# A helical minibinder against an ArsR-family regulator

A tryptophan, set among leucines and isoleucines on a target helix, is the landmark of this site, and arginines lie around the edges. The target is an ArsR-family DNA-binding transcriptional regulator from Actinacidiphila alni, possibly a single domain of it. Every structure and outcome here is computed, with no affinity measurement behind it.

Target sequence: MQRSLYSHMAIREFQTRAISGARSRGTEGGGGPTPTDSQMRLILIWYGLHVMISRDDAPAPDLQAATELLRALASPVRMGIVRELADGDRRVSELVAALGVTQPLVSQHLRILRNSRIVVSHRTAREITYSLADDHVAEIVLSAIRHTQE

Starting binder: SPRIFRLLDRFMGALAEAVNSGEFDDLFDAFEALRDDFEAEALRYNANAVRASRIIYDAYFEFKDEHDAAQ

The two are predicted to dock like this:
């Protein structure tokens, strides 16, 4: 029910902005743009975020930011990637070999880590290498591993 | 209006402009340029704004990956 209302409001806001943009470029204003499924998903998320941000019903923002970091690390594969990168930059194939998992799985987890700003990618010629964005994240991962080993 | 909502509205405006023009490189540049400002402002605003920054950027990267795969 609430999703339906939010979808309708988000779509109307999007259409208003698209019409304004078309007018400004002098395009024909006939049947305004129809968002694709993935564009629609962004529009719906965006509108819902206005409602969510307006609520002040959660702990302090620094605790939330730390929680989001820990969520990004909450995977044996992602912790393994971070541990490997603590010892130096790696290509995907080197991470595959070190972790003993498939390349599509490593690539998927690298995307999650990159989107969380835990790793960065560097392109040199036709090669992509990955490194840690911040050494402090490696310290968090290594401390967690050490703690569980006593 | 609070700055966090103005920044959020800039993301929507960039998306609308990209859909209308068919040119998505400017959208991707706009998202990347606004991310640092949004995350910094979210930390000053509230915990739900911090969570919102994660949600929108996860959705953005999912969209960008789909767009790049279709090229």
């Amino acid at each position: 029910m609430q999703r339906s209302l939010y979808s309708h409001m988000a779509i109307r806001e999007f259409q208003t902005r698209a019409i304004s943009g078309a007018r400004s470029r002098g395009t024909e204003g006939g049947g305004g743009p129809t968002p694709t499924d993935s564009q629609m998903r962004l529009i719906l998320i965006w509108y819902g975020l206005h409602v969510m941000i307006s609520r002040d019903d959660a702990p302090a923002p620094d605790l939330q930011a730390a929680t989001e970091l820990l969520r990004a690390l909450a995977s044996p594969v992602r912790m393994g990637i971070v541990r490997e990168l603590a010892d130096g930059d790696r290509r995907v194939s080197e991470l595959v070999a070190a972790l003993g998992v498939t390349q599509p799985l490593v690539s998927q987890h690298l995307r999650i880590l990159r989107n969380s700003r835990i790793v960065v990618s560097h392109r040199t010629a036709r090669e992509i290498t990955y490194s840690l964005a911040d050494d402090h994240v490696a310290e968090i991962v290594l401390s967690a591993i050490r703690h569980t080993q006593e | 209006s609070p700055r966090i909502f103005r920044l959020l509205d800039r993301f929507m405006g960039a998306l609308a402009e990209a859909v209308n023009s068919g040119e998505f490189d400017d959208l991707f540049d706009a998202f990347e340029a606004l991310r640092d400002d949004f995350e910094a402002e979210a930390l000053r605003y509230n915990a739900n704004a911090v969570r919102a920054s994660r949600i929108i950027y996860d959705a953005y990267f999912e969209f960008k990956d789909e767009h790049d795969a279709a090229q």

The binder has 71 residues in three helices. Its first helix lies against target Trp46, and its third crosses target Leu49, Met52 and Ile53. Each trial makes replacements in the current lead, initially the starting binder, and is compared with it.

1. In the binder's second helix, arginine 35 goes to histidine and glutamate 39 to arginine. Arg35 hydrogen-bonds to the backbone of target Asn115 and lies against the like-charged target Arg117, with which Glu39 forms a salt bridge. The pair is predicted to stabilize the complex greatly and becomes the current lead. His35 hydrogen-bonds to Arg117, Arg39 pairs with target Glu68, and binder Asp9 gains a hydrogen bond to target Trp46. Relieved repulsion and the new charge pair may both help, but their shares cannot be separated.

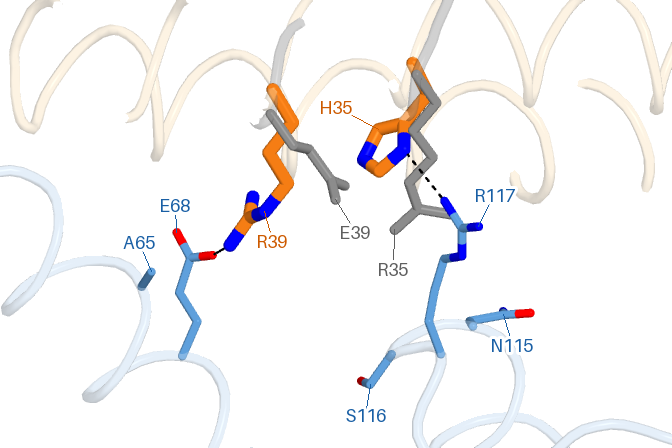
Arginine 35 to histidine and glutamate 39 to arginine near target Glu68, Asn115 and Arg117, with old side chains gray, new ones orange and target residues blue. Only one of the repeated predictions is pictured each time, with dashes for its possible hydrogen bonds; some don't hold up in repeat predictions, and the text doesn't count them.

2. Phenylalanine 11, in the first helix, goes to tyrosine. It has no lasting contact with the target. The added hydroxyl is predicted to stabilize the complex, and this variant takes over as the current lead. Tyr11 also stays clear of the target, so contacts do not explain the gain.

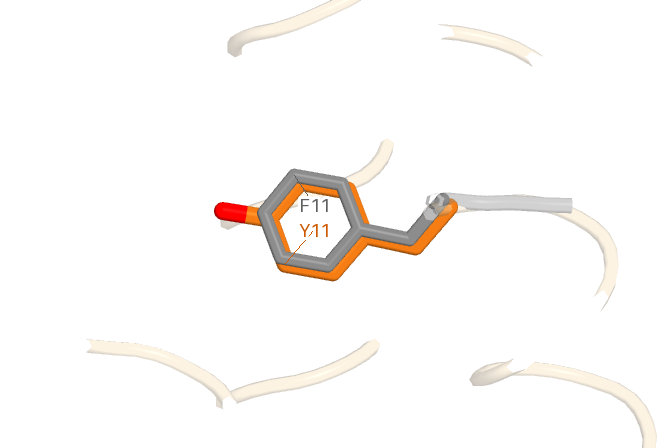
Phenylalanine 11 to tyrosine, with no target residue near enough to draw.

3. Alanine 33 goes to serine and alanine 47 to glycine. Ala33 sits in the second helix, off the interface, while Ala47 begins the third and rests on target Ala58 and Gln64. Predicted stability is essentially unchanged, and the current lead stays. Ser33 remains out of contact, and Gly47 only grazes the target from Ala58 to Pro61 and at Gln64. Losing the methyl group appears tolerable in this combination.

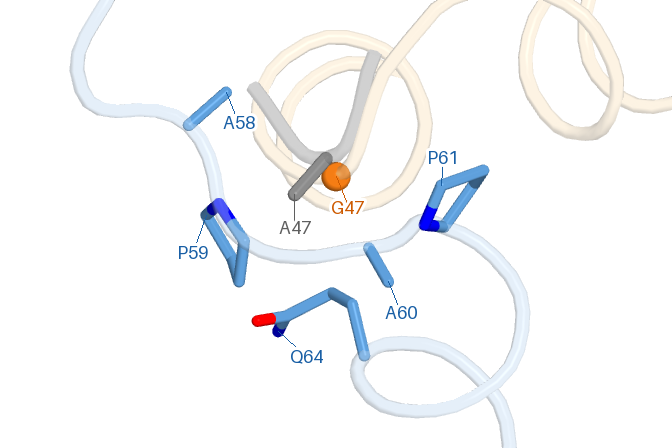
Alanine 47 to glycine beside target Ala58, Pro59, Ala60, Pro61 and Gln64.

4. Leucine 27 goes to glycine, along with alanine 33 to serine. Neither of these second-helix residues holds a contact with the target. The complex is predicted to be about as stable as before, so neither replacement is kept. The new residues are also off the interface, which may be why little changes.

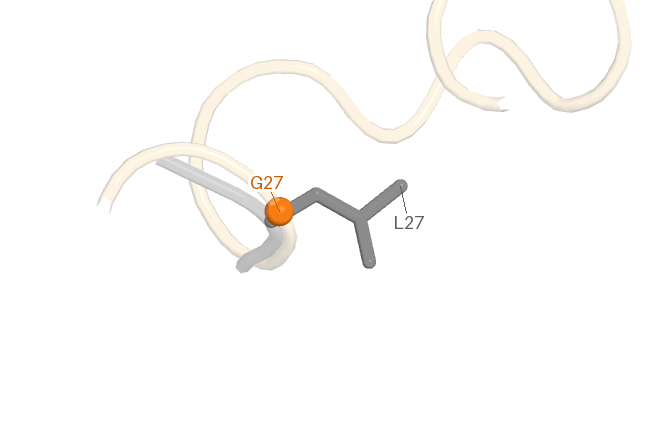
Leucine 27 to glycine, with no target residue in range.

5. Alanine 47 goes to glycine alone, removing the methyl group that meets target Ala58 and Gln64. This is predicted to destabilize the complex severely, and no reliable binding arrangement emerges. Glycine may loosen the start of the helix as well as give up packing. Any such cost was masked alongside Ser33 in trial 3, for reasons the contacts do not reveal.

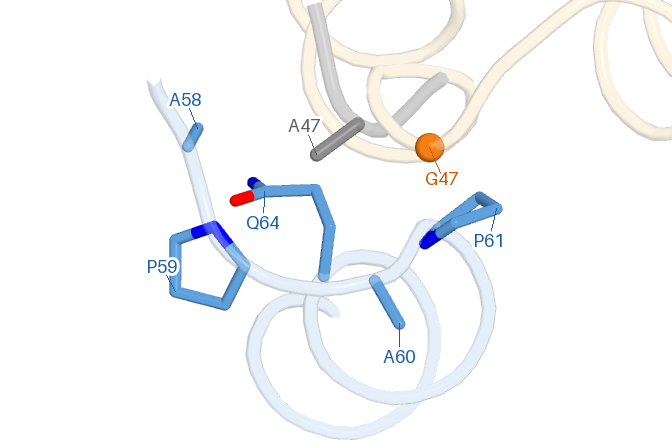
Alanine 47 to glycine, overlaid on the current lead's pose near target Ala58, Pro61 and Gln64.

6. Leucine 27, off the interface, and alanine 47, against target Ala58 and Gln64, both go to glycine. Strong destabilization is predicted, and the binder cannot be placed with confidence. Gly47 alone does much the same, so this trial says little about Gly27.

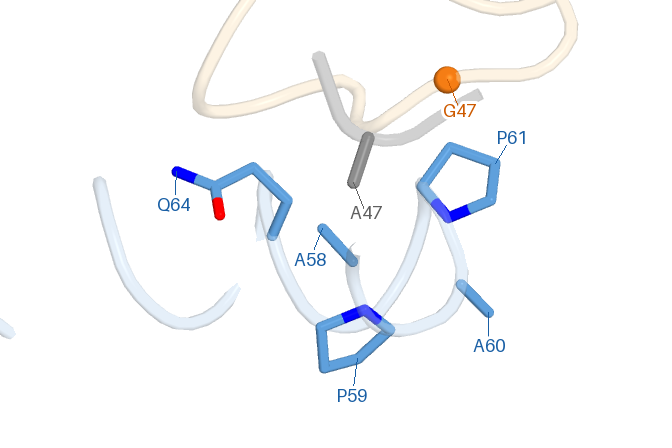
Alanine 47 to glycine, superimposed on the current lead's pose by target Ala58 and Gln64.

7. Phenylalanine 5 goes to leucine. Its ring, early in the first helix, lies against target His50, Ile53 and Ser54. The replacement is predicted to destabilize the complex markedly. Leu5 keeps His50 and Ile53 but misses Ser54; binder Met12 also loses target Phe14 and Leu42, and the bridge from binder Arg39 to target Glu68 disappears. A smaller, branched side chain probably covers this patch less well than a flat ring.

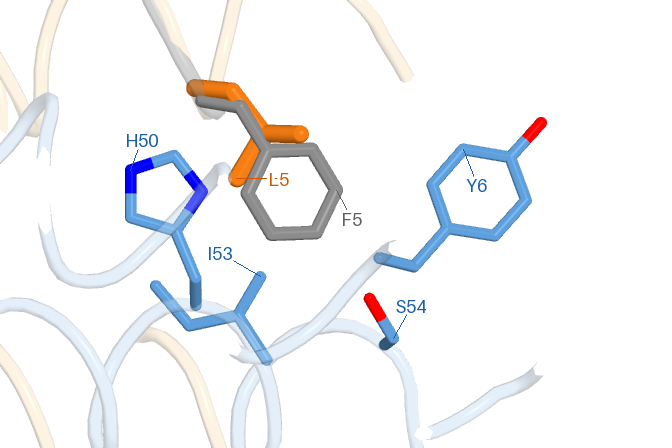
Phenylalanine 5 to leucine among target Tyr6, His50, Ile53 and Ser54.

8. Alanine 42 goes to proline and asparagine 48 to tryptophan. Ala42 just brushes target Pro61, whereas Asn48 hydrogen-bonds to target Asp57 and to the backbone of target Met52 and Arg55. Together they are predicted to destabilize the complex sharply, leaving no dependable pose. Proline could disrupt the second helix, and tryptophan is unlikely to reproduce asparagine's compact polar network. Either could be responsible.

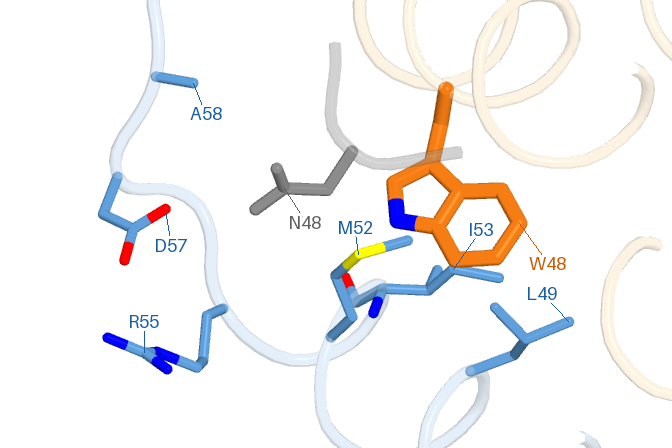
Asparagine 48 to tryptophan, overlaid on the current lead's pose near target Met52, Arg55 and Asp57.

9. Leucine 27, which makes no steady target contact, goes to glycine by itself. The prediction is a much less stable complex. Gly27 stays off the interface, yet binder His35 loses its hydrogen bond to target Arg117, Arg39 its bridge to target Glu68, and Arg51 its contact with target Gln64. A loosened second helix is plausible, although that leaves unexplained why Gly27 was tolerated with Ser33 in trial 4.

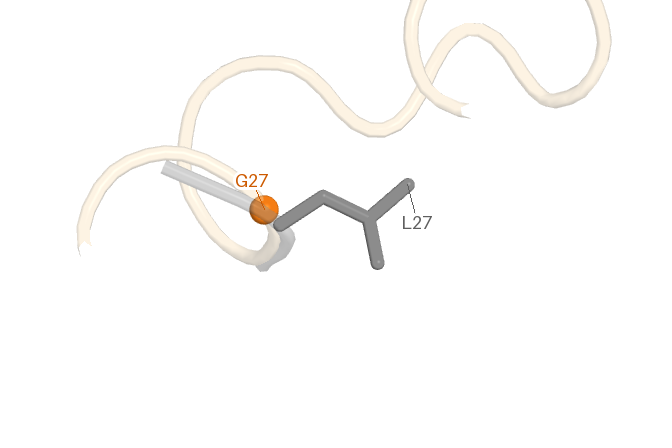
Leucine 27 to glycine, too far from the target for any of its residues to appear.

10. Alanine 47 goes to isoleucine and glutamate 66 to aspartate. Ala47 touches target Ala58 and Gln64, and Glu66, late in the third helix, pairs with target Arg41. This combination is predicted to destabilize the complex heavily, and its placement is uncertain. Isoleucine may crowd the target loop, or the shorter aspartate may fall short of Arg41; neither is tested alone.

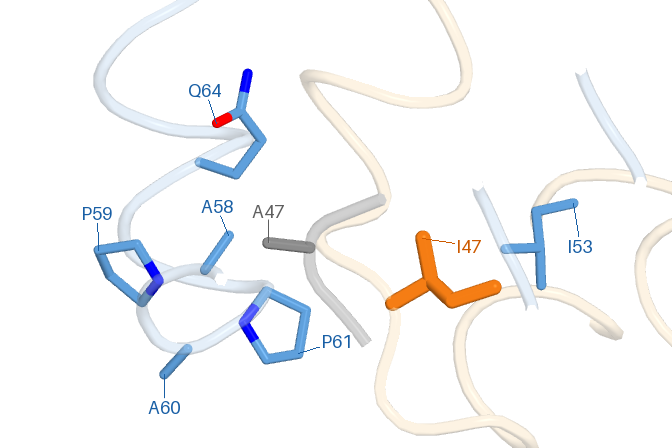
Alanine 47 to isoleucine, laid onto the current lead's pose near target Ile53, Ala58, Pro61 and Gln64.

11. Phenylalanine 5 goes to tyrosine and arginine 39 to leucine. Phe5 covers target His50, Ile53 and Ser54, and Arg39 bridges to target Glu68. A large predicted destabilization follows. Tyr5 retains His50 and Ile53, reaches target Tyr6 and hydrogen-bonds to the Ser54 backbone. Leu39 lies against target Arg117, which loses its hydrogen bond to binder His35. The missing charge pair may outweigh the new contacts, but tyrosine cannot be cleared.

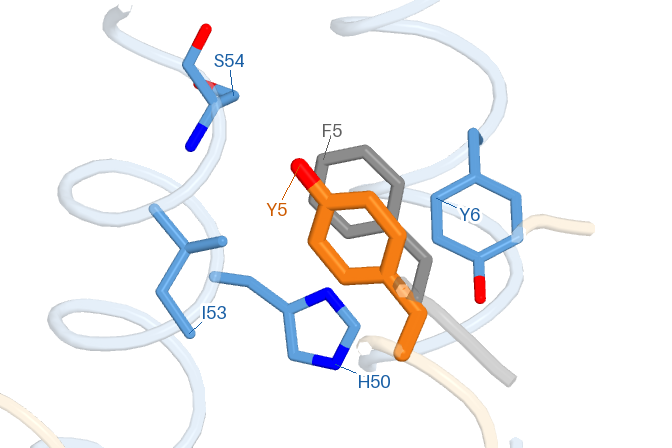
Phenylalanine 5 to tyrosine beside target Tyr6, His50, Ile53 and Ser54.

12. Methionine 12 goes to phenylalanine and alanine 52 to serine. Met12 nestles among target Phe14, Leu42, Ile45 and Trp46, while Ala52 meets target Leu49 and Ile53. The pair is predicted to destabilize the complex substantially. Phe12 trades Leu42 and Ile45 for target Glu13, Arg17 and Ile43, and binder Asp9 loses its bond to Trp46. Ser52 keeps the same neighbours. A rigid ring may fit poorly, and a hydroxyl may be costly against nonpolar side chains.

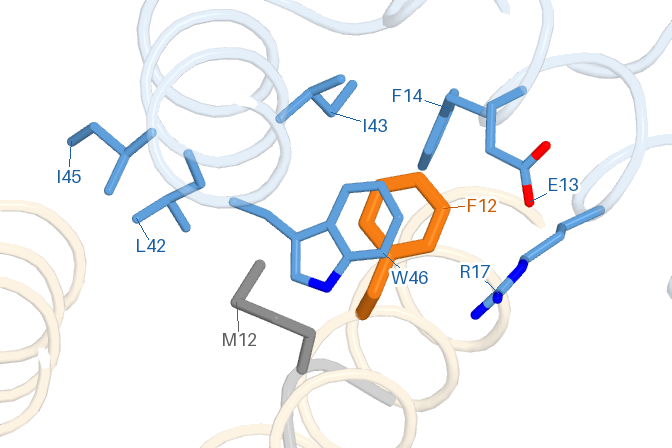
Methionine 12 to phenylalanine near target Phe14, Arg17, Leu42, Ile45 and Trp46.

13. Leucine 15, which rests on target Leu42 from the first helix, goes to glutamate. The complex is predicted to be strongly destabilized. Glu15 still touches Leu42, but binder Met12 loses target Leu42 and Ile45, and binder Leu8 loses target Ile53. A carboxylate probably pays to shed water here without finding a charged partner.

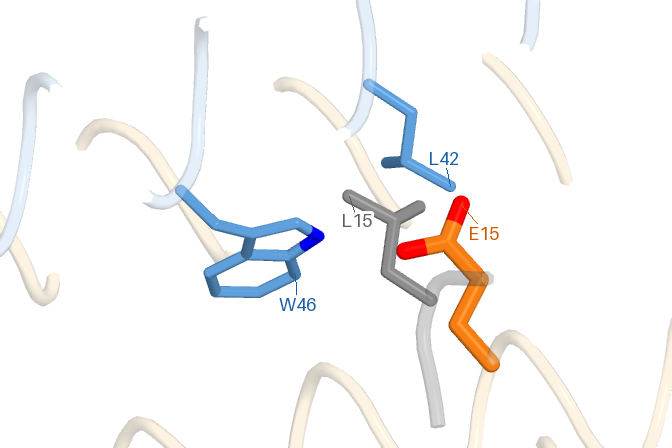
Leucine 15 to glutamate by target Leu42 and Trp46.

14. Arginine 6 goes to tyrosine and tyrosine 57 to arginine. Arg6 has no persistent target contact; Tyr57, in the third helix, hydrogen-bonds to target Arg114 and lies against target Asn115 and Arg117. These replacements are predicted to destabilize the complex considerably. Tyr6 stays out of contact, and Arg57 retains only a bond to the Arg114 backbone. Target Glu68 switches from binder Arg39 to binder Arg54. Lost ring packing and added positive charge among arginines are likely causes, though Tyr6 may contribute.

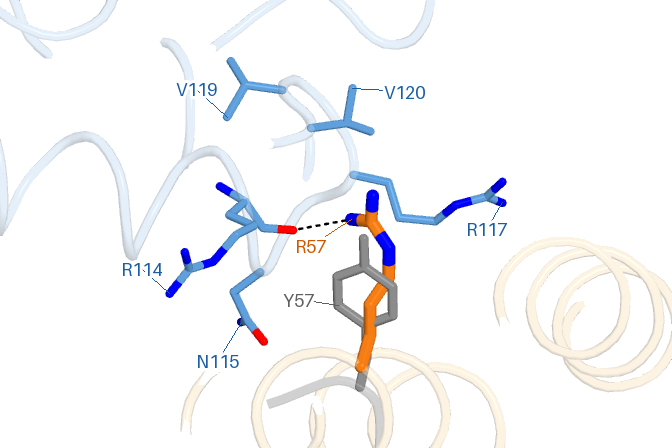
Tyrosine 57 to arginine near target Arg114, Asn115 and Arg117.

15. Alanine 33, away from the interface, goes to serine alone. This is predicted to leave stability about where it was, and the current lead stands. Ser33 makes no steady target contact, so its apparent buffering of the single glycines in trials 3 and 4 remains unexplained.

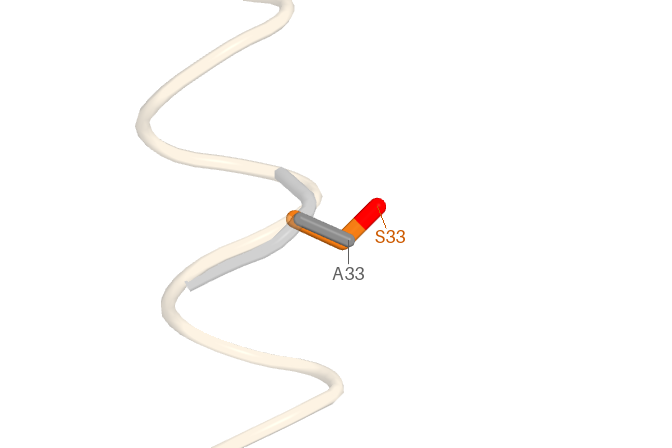
Alanine 33 to serine, with no target residue close enough to show.

16. Methionine 12 goes to tryptophan and glutamate 23 to glutamine. Met12 contacts target Phe14, Leu42, Ile45 and Trp46, while Glu23 sits in a loop clear of the target. The pair is predicted to destabilize the complex. Trp12 hydrogen-bonds to the Leu42 backbone and reaches target Leu49 but gives up Phe14, and binder Phe63 loses target Ile45. Gln23 stays out of contact. As in trial 12, flexible methionine may fit better than a ring, though neither trial isolates position 12.

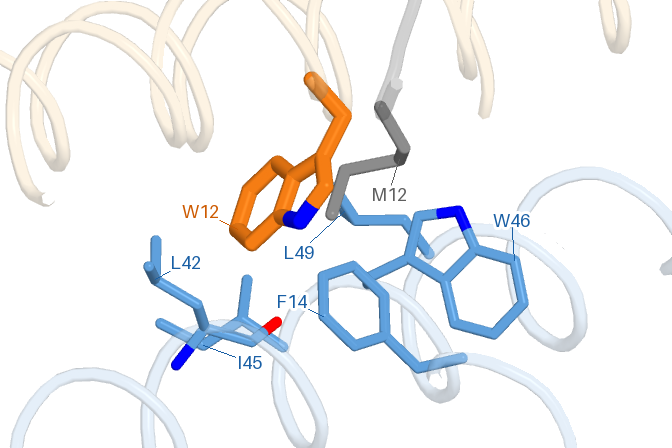
Methionine 12 to tryptophan among target Phe14, Leu42, Ile45, Trp46 and Leu49.

The best design comes from trial 2. It carries His35, Arg39 and Tyr11, and is predicted to form a far more stable complex than the starting binder.

Final binder: SPRIFRLLDRYMGALAEAVNSGEFDDLFDAFEALHDDFRAEALRYNANAVRASRIIYDAYFEFKDEHDAAQ

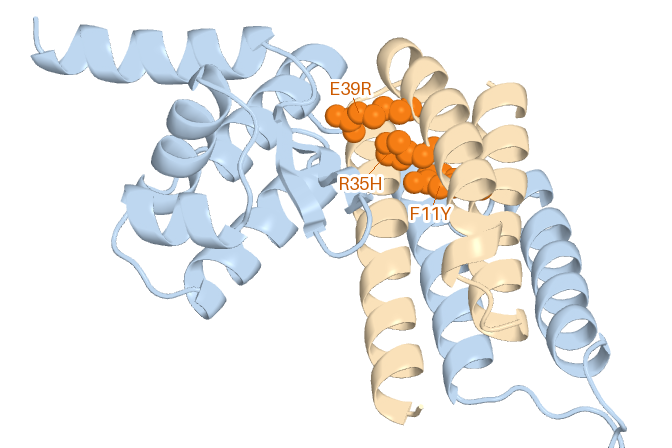
The final complex, with the target pale blue, the binder pale orange and side chains that differ from the start as orange spheres.

The predictions favor a nonpolar core against the target's Trp46 helix. Binder position 5 prefers phenylalanine to leucine, and position 15 leucine to a charged glutamate. Methionine at 12 and alanine at 52 complete the tested core, on evidence from paired replacements only. Near the target's Ala58 loop, the favored design keeps a small alanine at 47 and a hydrogen-bonding asparagine at 48.

At the rim, the predictions favor matched charges: binder Arg39 with target Glu68, Glu66 with target Arg41, and Glu32, Asp36, His35 and Tyr57 around target Arg114 and Arg117. Away from the interface, they prefer tyrosine to phenylalanine at 11. They argue against glycine at 27 or 47, tolerated only alongside Ser33, and less conclusively against proline at 42, bulky residues at 12, 47 or 48, and arginine facing the target's own arginines.